# Building a minibinder against a greasy, polar-edged patch on VapC

The target is the ribonuclease VapC from Nocardioides, the toxin half of a VapBC toxin-antitoxin pair. The site poses a mixed chemical problem. Its middle is largely hydrophobic, with F76, I80, V96, M99 and I100 from helices and V33, V35 and V68 from strands. Around that lie polar features: the hydroxyls of T3 and S73, the acid of D103, and exposed backbone at M1 and G101. A binder has to fill the greasy part without overcrowding it, and still satisfy the polar rim.

Target sequence: MYTAYVDSSLLVKVMLEEVESAAVREWVSGNIVLVSSRLLEAEMRRVAARSGIPQADASEALSYVNLVDVPPSAYFGAGIHPDPDLRTLDALHVTVATMIGVDAIATYDVKMAATANAVGLAVITPS

The starting point was an 81-residue helical minibinder. Its helix 3 supplied much of the contact, with F39, S43, F46, I47 and V50 facing the hydrophobic middle and S42 hydrogen-bonded to the target's S73. On helix 4, R60 formed a salt bridge with the target's D103.

Starting binder sequence: KELEYLLEFAKKYPNNKLARIYLKLFEKSNASIEDFILFAESSKAFIEDVIPDEETKKERKELLDALIEFLKKKREEEKKQ

Backbone model:
Amino acid sequence: MYTAYVDSSLLVKVMLEEVESAAVREWVSGNIVLVSSRLLEAEMRRVAARSGIPQADASEALSYVNLVDVPPSAYFGAGIHPDPDLRTLDALHVTVATMIGVDAIATYDVKMAATANAVGLAVITPS
Amino acid sequence: KELEYLLEFAKKYPNNKLARIYLKLFEKSNASIEDFILFAESSKAFIEDVIPDEETKKERKELLDALIEFLKKKREEEKKQ
Repeated sequence: MYTAYVDSSLLVKVMLEEVESAAVREWVSGNIVLVSSRLLEAEMRRVAARSGIPQADASEALSYVNLVDVPPSAYFGAGIHPDPDLRTLDALHVTVATMIGVDAIATYDVKMAATANAVGLAVITPS
Repeated sequence: KELEYLLEFAKKYPNNKLARIYLKLFEKSNASIEDFILFAESSKAFIEDVIPDEETKKERKELLDALIEFLKKKREEEKKQ
């Protein structure tokens, strides 16, 4: 079964009305298994709070994604990540994705896409 | 030079994509062979907890088991030197 690790740059499109939102809503409803770390829940709820969006909308968007706790070994992997300019949170996401063994990282963030490609993970950008 | 073990594994098992991903992830680290084994074993336990599909879980676990077994054999060879 095909699995994709999703980040907040992608999932926020489910809660918002942006150019990409229709494509994202169709994509998250498809057959790909969506996974992410529980860090994504915090990120989504903070976006909702900042934007005046009901927390129920964040909960609905998150319902598409299988959220996992960040395991202790992910902090080790993030800390030794070879890109010295990669922010710690992004390093945690990539490390968790690697530990799960996802087929792709699904993101609209240019730095995250480049980071995924550098470790040999495919990138999905629904459009 | 623990990255040489991952490179050797990738050549022996060309269909196992984990070795190439680990090579790229750890390429500038001073991680020991024990660190690689711990990371791979933690990944296996993590997969059992988080992936709902039994076929996918089995497939990824098998990839990790092959890598772990190879690394453990290399660790034992190092201890004899």

The structures and the binding outcomes below are all computational estimates, the latter drawn from predicted interfaces; nothing here has been measured.

## 1. Y5F

Y5 sits on helix 1 of the binder and had no steady contact with the target. The mutation removed a hydroxyl and kept the aromatic ring.

Predicted affinity class for Y5F: unaltered. The best design so far remained the starting one.

F5 made no steady target contact either. Elsewhere, the binder's I21 gained L121 and L25 gained V119, while K28 lost P82. With nothing at the interface depending on the hydroxyl, there was probably little to lose.

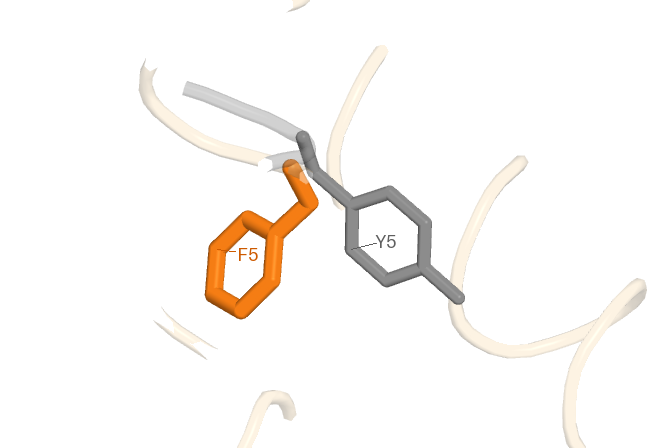
Close-up of Y5F, with the old side chain in gray and the new one in orange; no target residue (blue) is close enough to be drawn. Dashes in these pictures mark polar contacts in a single prediction; the discussion ignores those that don't recur across predictions.

## 2. S43T

S43, on helix 3, packed against the target's M99. Threonine keeps the hydroxyl and adds a methyl group.

With S43T installed, the design was predicted to prove an equivalent binder, so the starting design stayed in place.

T43 still packed against M99. The model also gained a contact from I21 to L121, but lost L25 to H81, S29 to I80, and the hydrogen bond from R60 to T3. The two side chains are similar enough that M99 probably accommodates either.

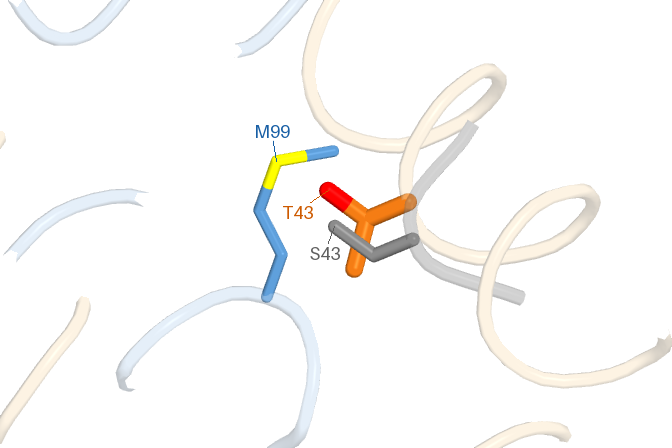
Close-up of S43T beside the target's M99.

## 3. D53M

D53 lies in the loop after helix 3, where it packed against the target's M1. The mutation exchanged an acid for a longer, uncharged, hydrophobic side chain.

In the predictions, D53M appeared to have no effect on binding to the target. The starting design was still the one to beat.

M53 packed against M1 just as D53 had, and no other contact changed. The negative charge was probably not doing much here, since no charged partner on the target was seen for it.

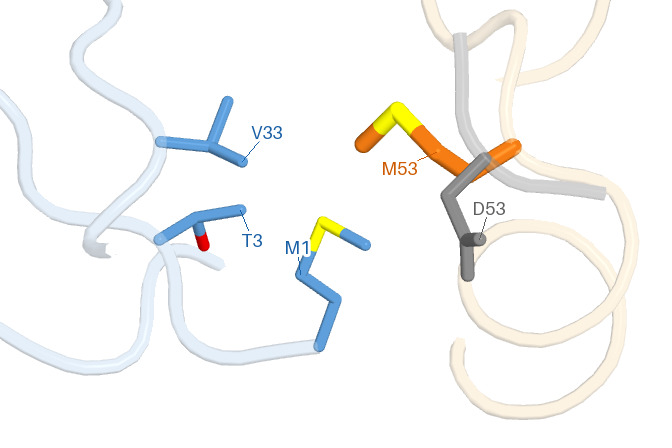
Close-up of D53M, with the target's M1, T3 and V33.

## 4. F36L

F36 is on helix 3 but had no steady contact with the target. The mutation replaced an aromatic ring with a smaller aliphatic side chain.

With F36L, the binder may well bind the target far more avidly, according to the model. This design became the new best and was carried forward.

L36 did not touch the target either. The visible gains were modest: K24 packed on A118, and F39 added S73 to its contacts. Those do not account for so large a predicted improvement. An effect within the binder itself is possible, but the contacts cannot show it.

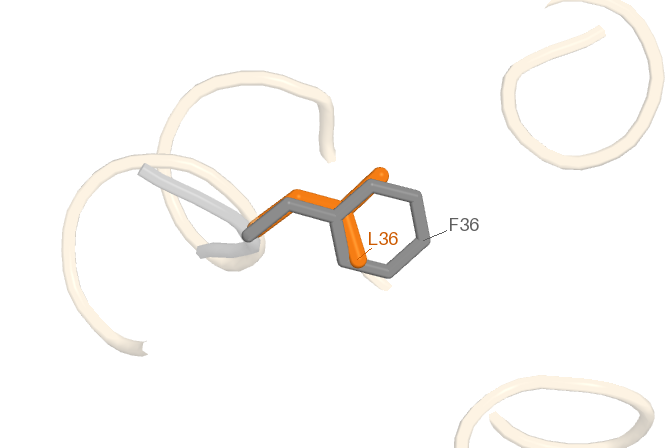
Close-up of F36L, with no target residue close enough to be drawn.

## 5. L25F

L25, on helix 2, packed against the target's H81. Phenylalanine offered a larger, aromatic surface at the same place.

Relative to the best design so far, L25F probably binds about the same, on the computed ranking. The F36L design was kept.

F25 reached much more of the target, packing on G77, I80, H81, T95 and T98. In exchange, E27 lost P82 and F39 lost S73. The added local contact may have been offset by those losses, and a longer list of neighbors did not translate into a better prediction.

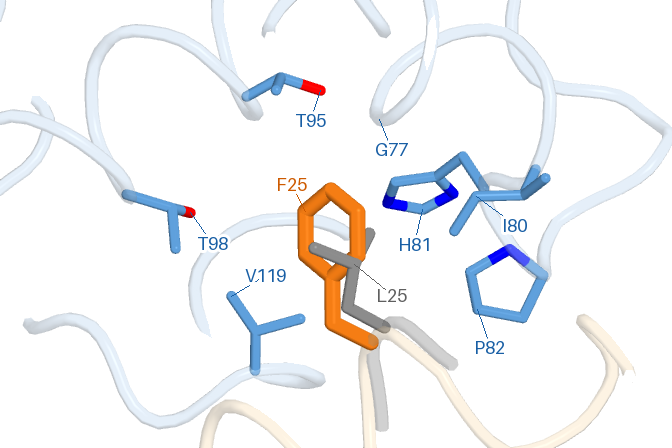
Close-up of L25F, with the target's G77, I80, H81, P82, T95, T98 and V119.

## 6. S29N/F39V

Two mutations arrived together. S29, in the loop after helix 2, packed on the target's I80. F39, on helix 3, packed on S73, T95 and M99.

Predicted affinity class for S29N/F39V: severely compromised. The F36L design remained the best.

Neither N29 nor V39 could be placed with confidence in the model, so their new contacts can't be read. Valine is much smaller than phenylalanine and may have left the space near T95 and M99 underfilled, but the pair was never separated, so neither mutation can be blamed alone.

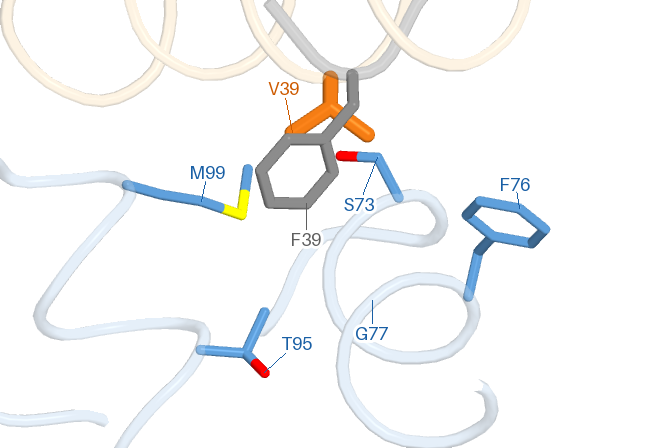
Close-up of F39V, with the target's S73, F76, G77, T95 and M99.

## 7. F46L

F46 sits in the middle of helix 3 and packed on the target's V68, P71, V96, M99 and I100. Leucine is still hydrophobic, but smaller and not aromatic.

With F46L installed, the design was predicted to prove a plainly superior binder. It became the new best, now carrying F36L and F46L.

L46 kept V68, P71, M99 and I100, giving up only V96. Around it, I21 gained T98, A31 gained F76 and V50 gained V35, while K24 lost A118. A likely reading is that the smaller side chain kept most of the greasy contact with less crowding.

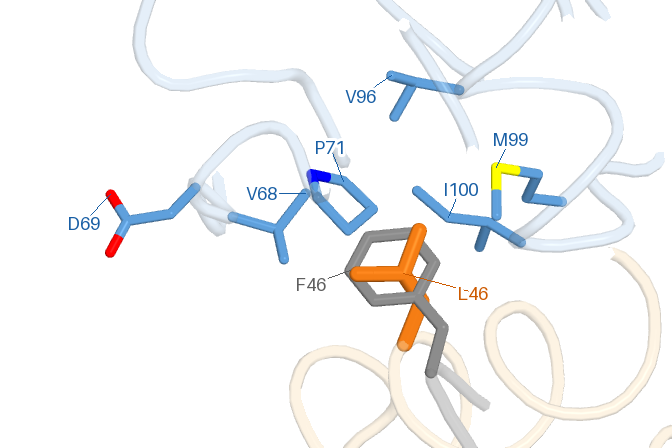
Close-up of F46L, with the target's V68, D69, P71, V96, M99 and I100.

## 8. K17E

K17, on helix 2, had paired with the target's D103 in the starting design. In the best design so far it came only marginally close to G101. The mutation reversed its charge.

K17E appeared to have no effect on predicted binding to the target. The F36L/F46L design stayed on top.

E17 had no steady target contact, and I21 lost T98. An acid would not be expected to suit a spot near D103, but the lysine was contributing so little by this stage that there was probably not much to forfeit.

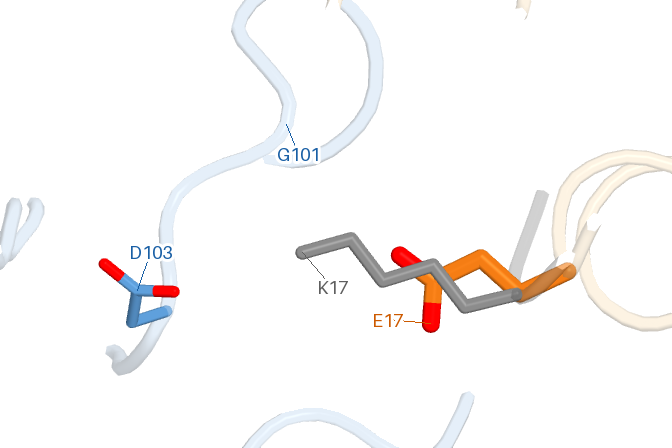
Close-up of K17E, with the target's G101 and D103.

## 9. I47Y

I47, on helix 3, packed on the target's I100. Tyrosine is bulkier, and brings a ring and a hydroxyl.

With I47Y, the binder may well bind the target far less avidly, the model indicated. The F36L/F46L design was retained.

Y47 still packed on I100, so the direct contact survived. Nearby, I51 gained T3 and R60 lost its packing on T3. The extra size and polarity probably suit this hydrophobic neighbor poorly, although the contacts alone show only a small disturbance.

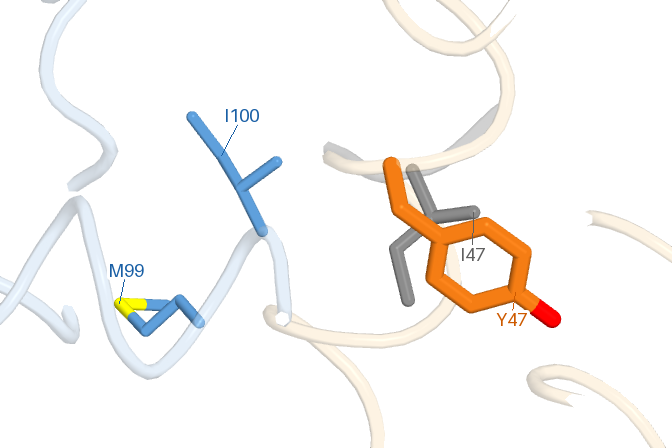
Close-up of I47Y, with the target's M99 and I100.

## 10. K28G/S42P

This was another pair. K28, in the loop after helix 2, packed on the target's P82. S42, on helix 3, made a hydrogen bond to S73.

Relative to the best design so far, K28G/S42P probably binds much worse, by prediction. The F36L/F46L design held its place.

G28 had no steady target contact, and P42 came only marginally near S73 and M99. F39 gained G77, while A31 lost F76. Proline's side chain cannot hydrogen-bond to S73 as serine's did, which may be part of the story, but the two changes can't be disentangled.

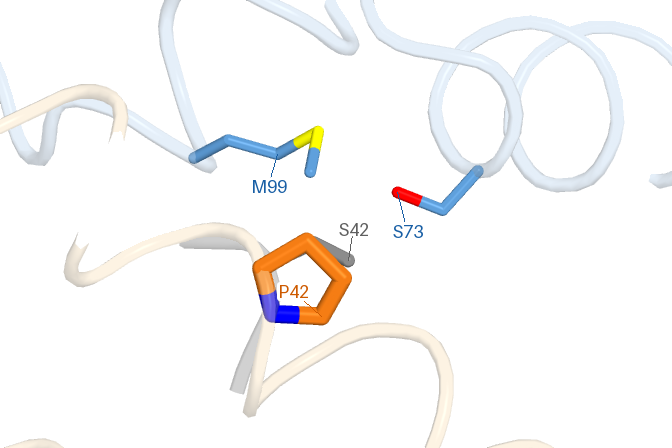
Close-up of S42P, with the target's S73 and M99.

## 11. V50F

V50, near the end of helix 3, packed on the target's V35, N66, V68 and I100. Phenylalanine kept the hydrophobic character but added considerable bulk.

Predicted affinity class for V50F: heavily compromised. The best design so far did not change.

F50 packed only on N66 and V68. I21 gained L121, I51 gained T3, and S43 gained a hydrogen bond to the backbone of M99. Against that, S42 lost its hydrogen bond to S73, T56 lost its own to the backbone of M1, and D53 lost its packing there. The ring was probably too large for this spot.

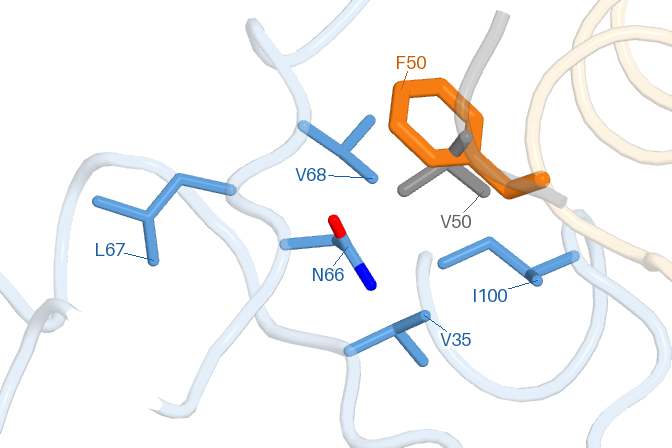
Close-up of V50F, with the target's V35, N66, L67, V68 and I100.

## 12. L46W

This mutation returned to position 46 on helix 3, where L46 packed on the target's V68, P71, M99 and I100. Tryptophan is larger than either leucine or the original phenylalanine.

With L46W installed, the design was predicted to prove a far inferior binder. The F36L/F46L design was kept.

The model could not settle on a reliable position for W46, so no contacts can be assigned to it. Excess bulk is the simplest explanation, and it fits the earlier preference for leucine over phenylalanine.

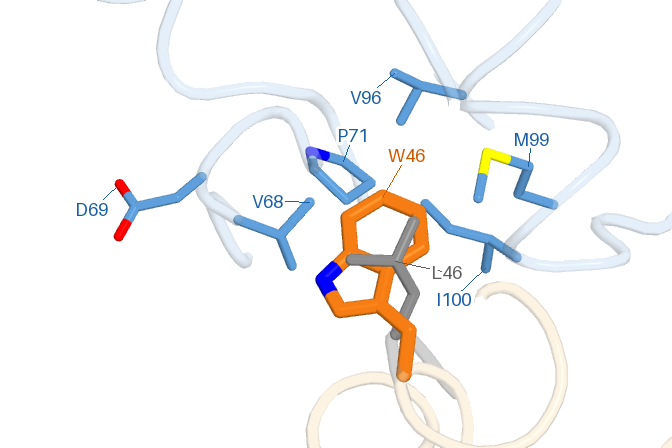
Close-up of L46W, with the target's V68, D69, P71, V96, M99 and I100.

## 13. D35N

D35, at the start of helix 3, packed on the target's F76. Asparagine is nearly the same size but carries no charge.

D35N appeared to impair predicted binding to the target, by a plain margin. The best design so far was unchanged.

N35 still packed on F76, and I21 even gained L121. Loss of the negative charge is the obvious chemical difference, but the contacts do not show why it should matter.

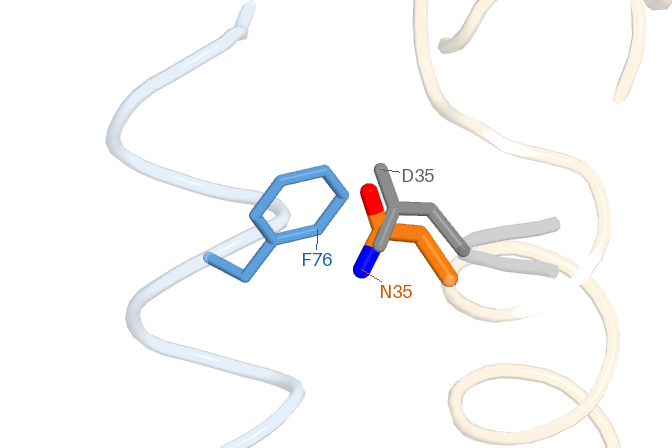
Close-up of D35N, with the target's F76.

## 14. I51T

I51, in the loop after helix 3, packed on the target's I100. Threonine is smaller and more polar.

With I51T, the binder may well bind the target less avidly, on the computed ranking. The F36L/F46L design carried on.

T51 had no steady target contact. I21 also lost T98, and R60 lost its packing on T3. The likely reason is straightforward: a hydrophobic contact with I100 was given up and nothing replaced it.

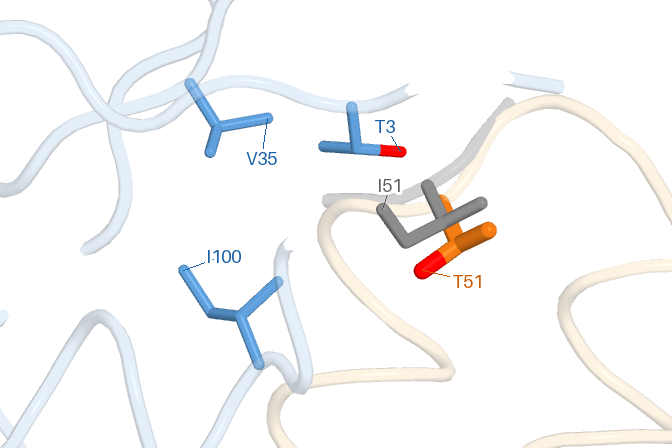
Close-up of I51T, with the target's T3, V35 and I100.

## 15. S42D/I47V

Two helix 3 mutations came together. S42 made a hydrogen bond to the target's S73, and I47 packed on I100. The first swapped a hydroxyl for an acid, and the second trimmed a hydrophobic side chain slightly.

Relative to the best design so far, S42D/I47V probably binds better, by a plain predicted margin. It became the new best.

D42 packed on P71 and S73 and hydrogen-bonded to both the side chain and the backbone of S73. V47 kept its packing on I100. L25 gained I80, while I21 lost T98 and K28 lost P82. The richer hydrogen bonding at S73 may have helped, but without the single mutations the credit belongs to the pair.

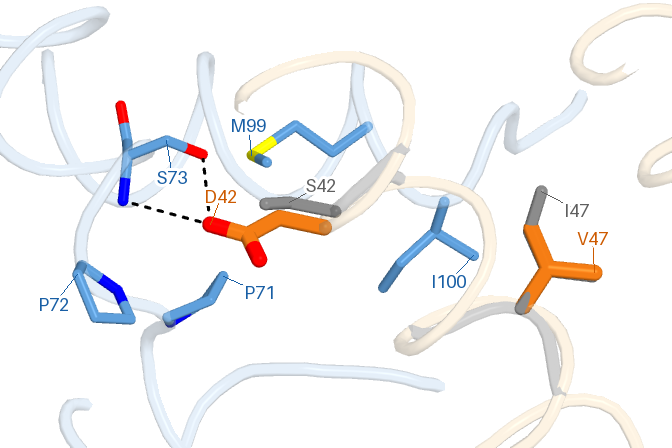
Close-up of S42D and I47V, with the target's P71, P72, S73, M99 and I100.

## 16. V50R

Position 50 came up again, with V50 packing on the target's V35, N66, V68 and I100. Arginine is long and positively charged.

Predicted affinity class for V50R: badly compromised. The S42D/I47V design remained the best.

R50 kept V68 and hydrogen-bonded to the backbone of L67, but it lay close to the target's own R38. K24 gained V119 and K28 gained P82, while L25 lost I80. Placing like charges together, in a spot that had been served by hydrophobic packing, probably cost more than the new hydrogen bond returned.

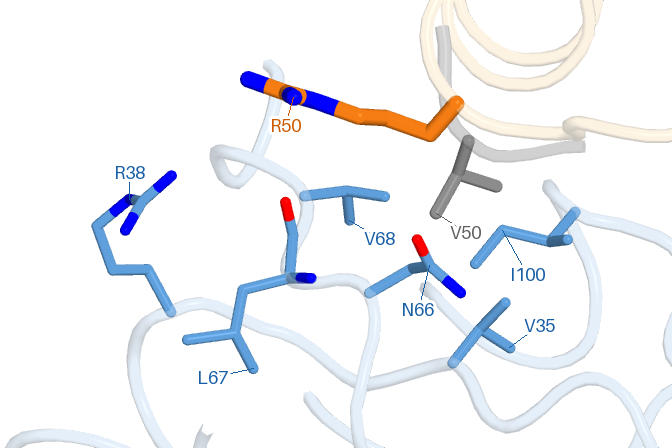
Close-up of V50R, with the target's V35, R38, N66, L67, V68 and I100.

## 17. I21V

I21, on helix 2, made only marginal contact with the target's T98 and V119. Valine is a slightly smaller hydrophobic side chain.

With I21V installed, the design was predicted to prove an equivalent binder. The S42D/I47V design was not displaced.

V21 remained only loosely near T98, and R60 gained a hydrogen bond to the backbone of I100. A small trim at a weakly engaged position probably had little to disturb.

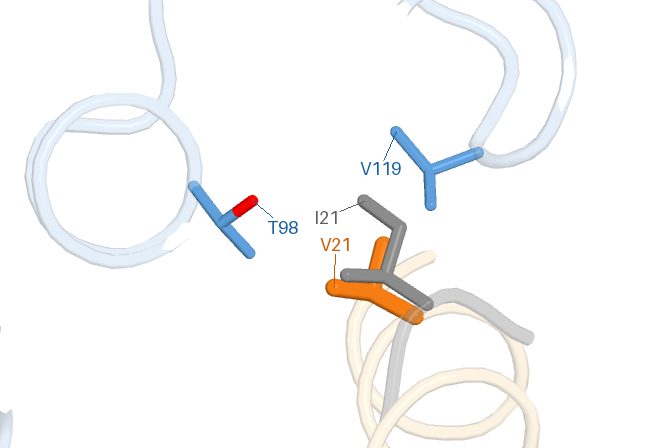
Close-up of I21V, with the target's T98 and V119.

## 18. E2L/L25F

E2, on helix 1, had no steady target contact. L25, on helix 2, packed on the target's I80 and H81. The pair put leucine at the first position and phenylalanine at the second.

E2L/L25F appeared to impair binding to the target, a plain loss by prediction. The S42D/I47V design kept its standing.

L2 still touched nothing on the target. F25 packed on G77, H81, T95 and T98 but no longer on I80, and F26 lost F76. I21 gained L121, K24 gained V119, and R60 gained a hydrogen bond to the backbone of I100. L25F alone had looked neutral, but in an earlier design, so the loss can't be pinned firmly on E2L.

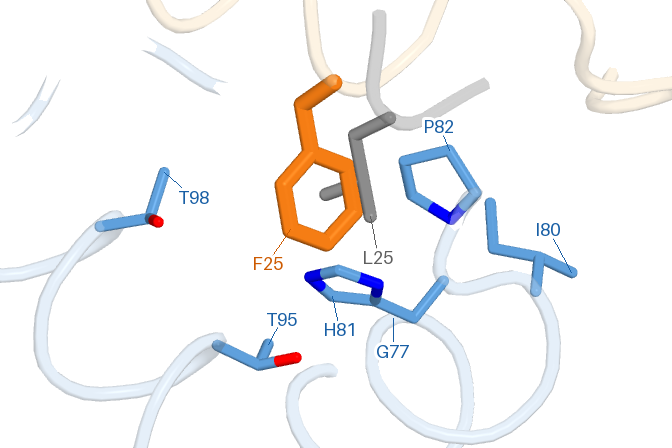
Close-up of L25F, with the target's G77, I80, H81, P82, T95 and T98.

## The overall best design

The best design overall carried F36L, S42D, F46L and I47V, and was predicted to bind far better than the starting one.

Final binder sequence: KELEYLLEFAKKYPNNKLARIYLKLFEKSNASIEDLILFAEDSKALVEDVIPDEETKKERKELLDALIEFLKKKREEEKKQ

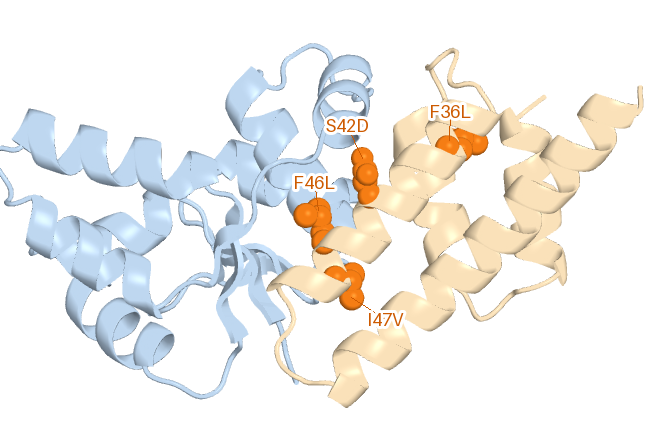
The whole final complex, with the target in pale blue, the binder in pale orange, and the side chains that differ from the start shown as orange spheres.

## What this target wants from a binder

The predictions favor a helix 3 that is hydrophobic but compact. At position 46, facing V68, P71, M99 and I100, leucine did better than phenylalanine, and tryptophan did much worse. At position 50, valine was preferred; phenylalanine was too big and arginine brought charge near the target's R38. Position 47, against I100, favors a modest aliphatic side chain and not tyrosine. Valine there was tested only alongside S42D, so its own value over isoleucine is open. I51 also earned its place against I100, where threonine fell short.

The polar rim calls for hydrogen bonding. Position 42 should be able to engage S73: aspartate did so in a favored pair, and proline, which cannot do so through its side chain, appeared in a disfavored one. R60 kept its salt bridge with D103 in the final model, though it was never mutated. Aspartate is favored over asparagine at position 35, for reasons the contacts leave unclear.

F39 is probably worth keeping against T95 and M99, but its only test came with S29N. Leucine at position 36 was strongly favored without touching the target, a reminder that contacts don't tell the whole story. Positions 5, 17, 21, 43 and 53 tolerated the single changes tried. Position 25 accepted phenylalanine alone, but not in combination with E2L.

What to avoid, then, is oversized side chains at 46, 47 and 50, positive charge near R38, and polar substitutions where I100 needs a greasy partner.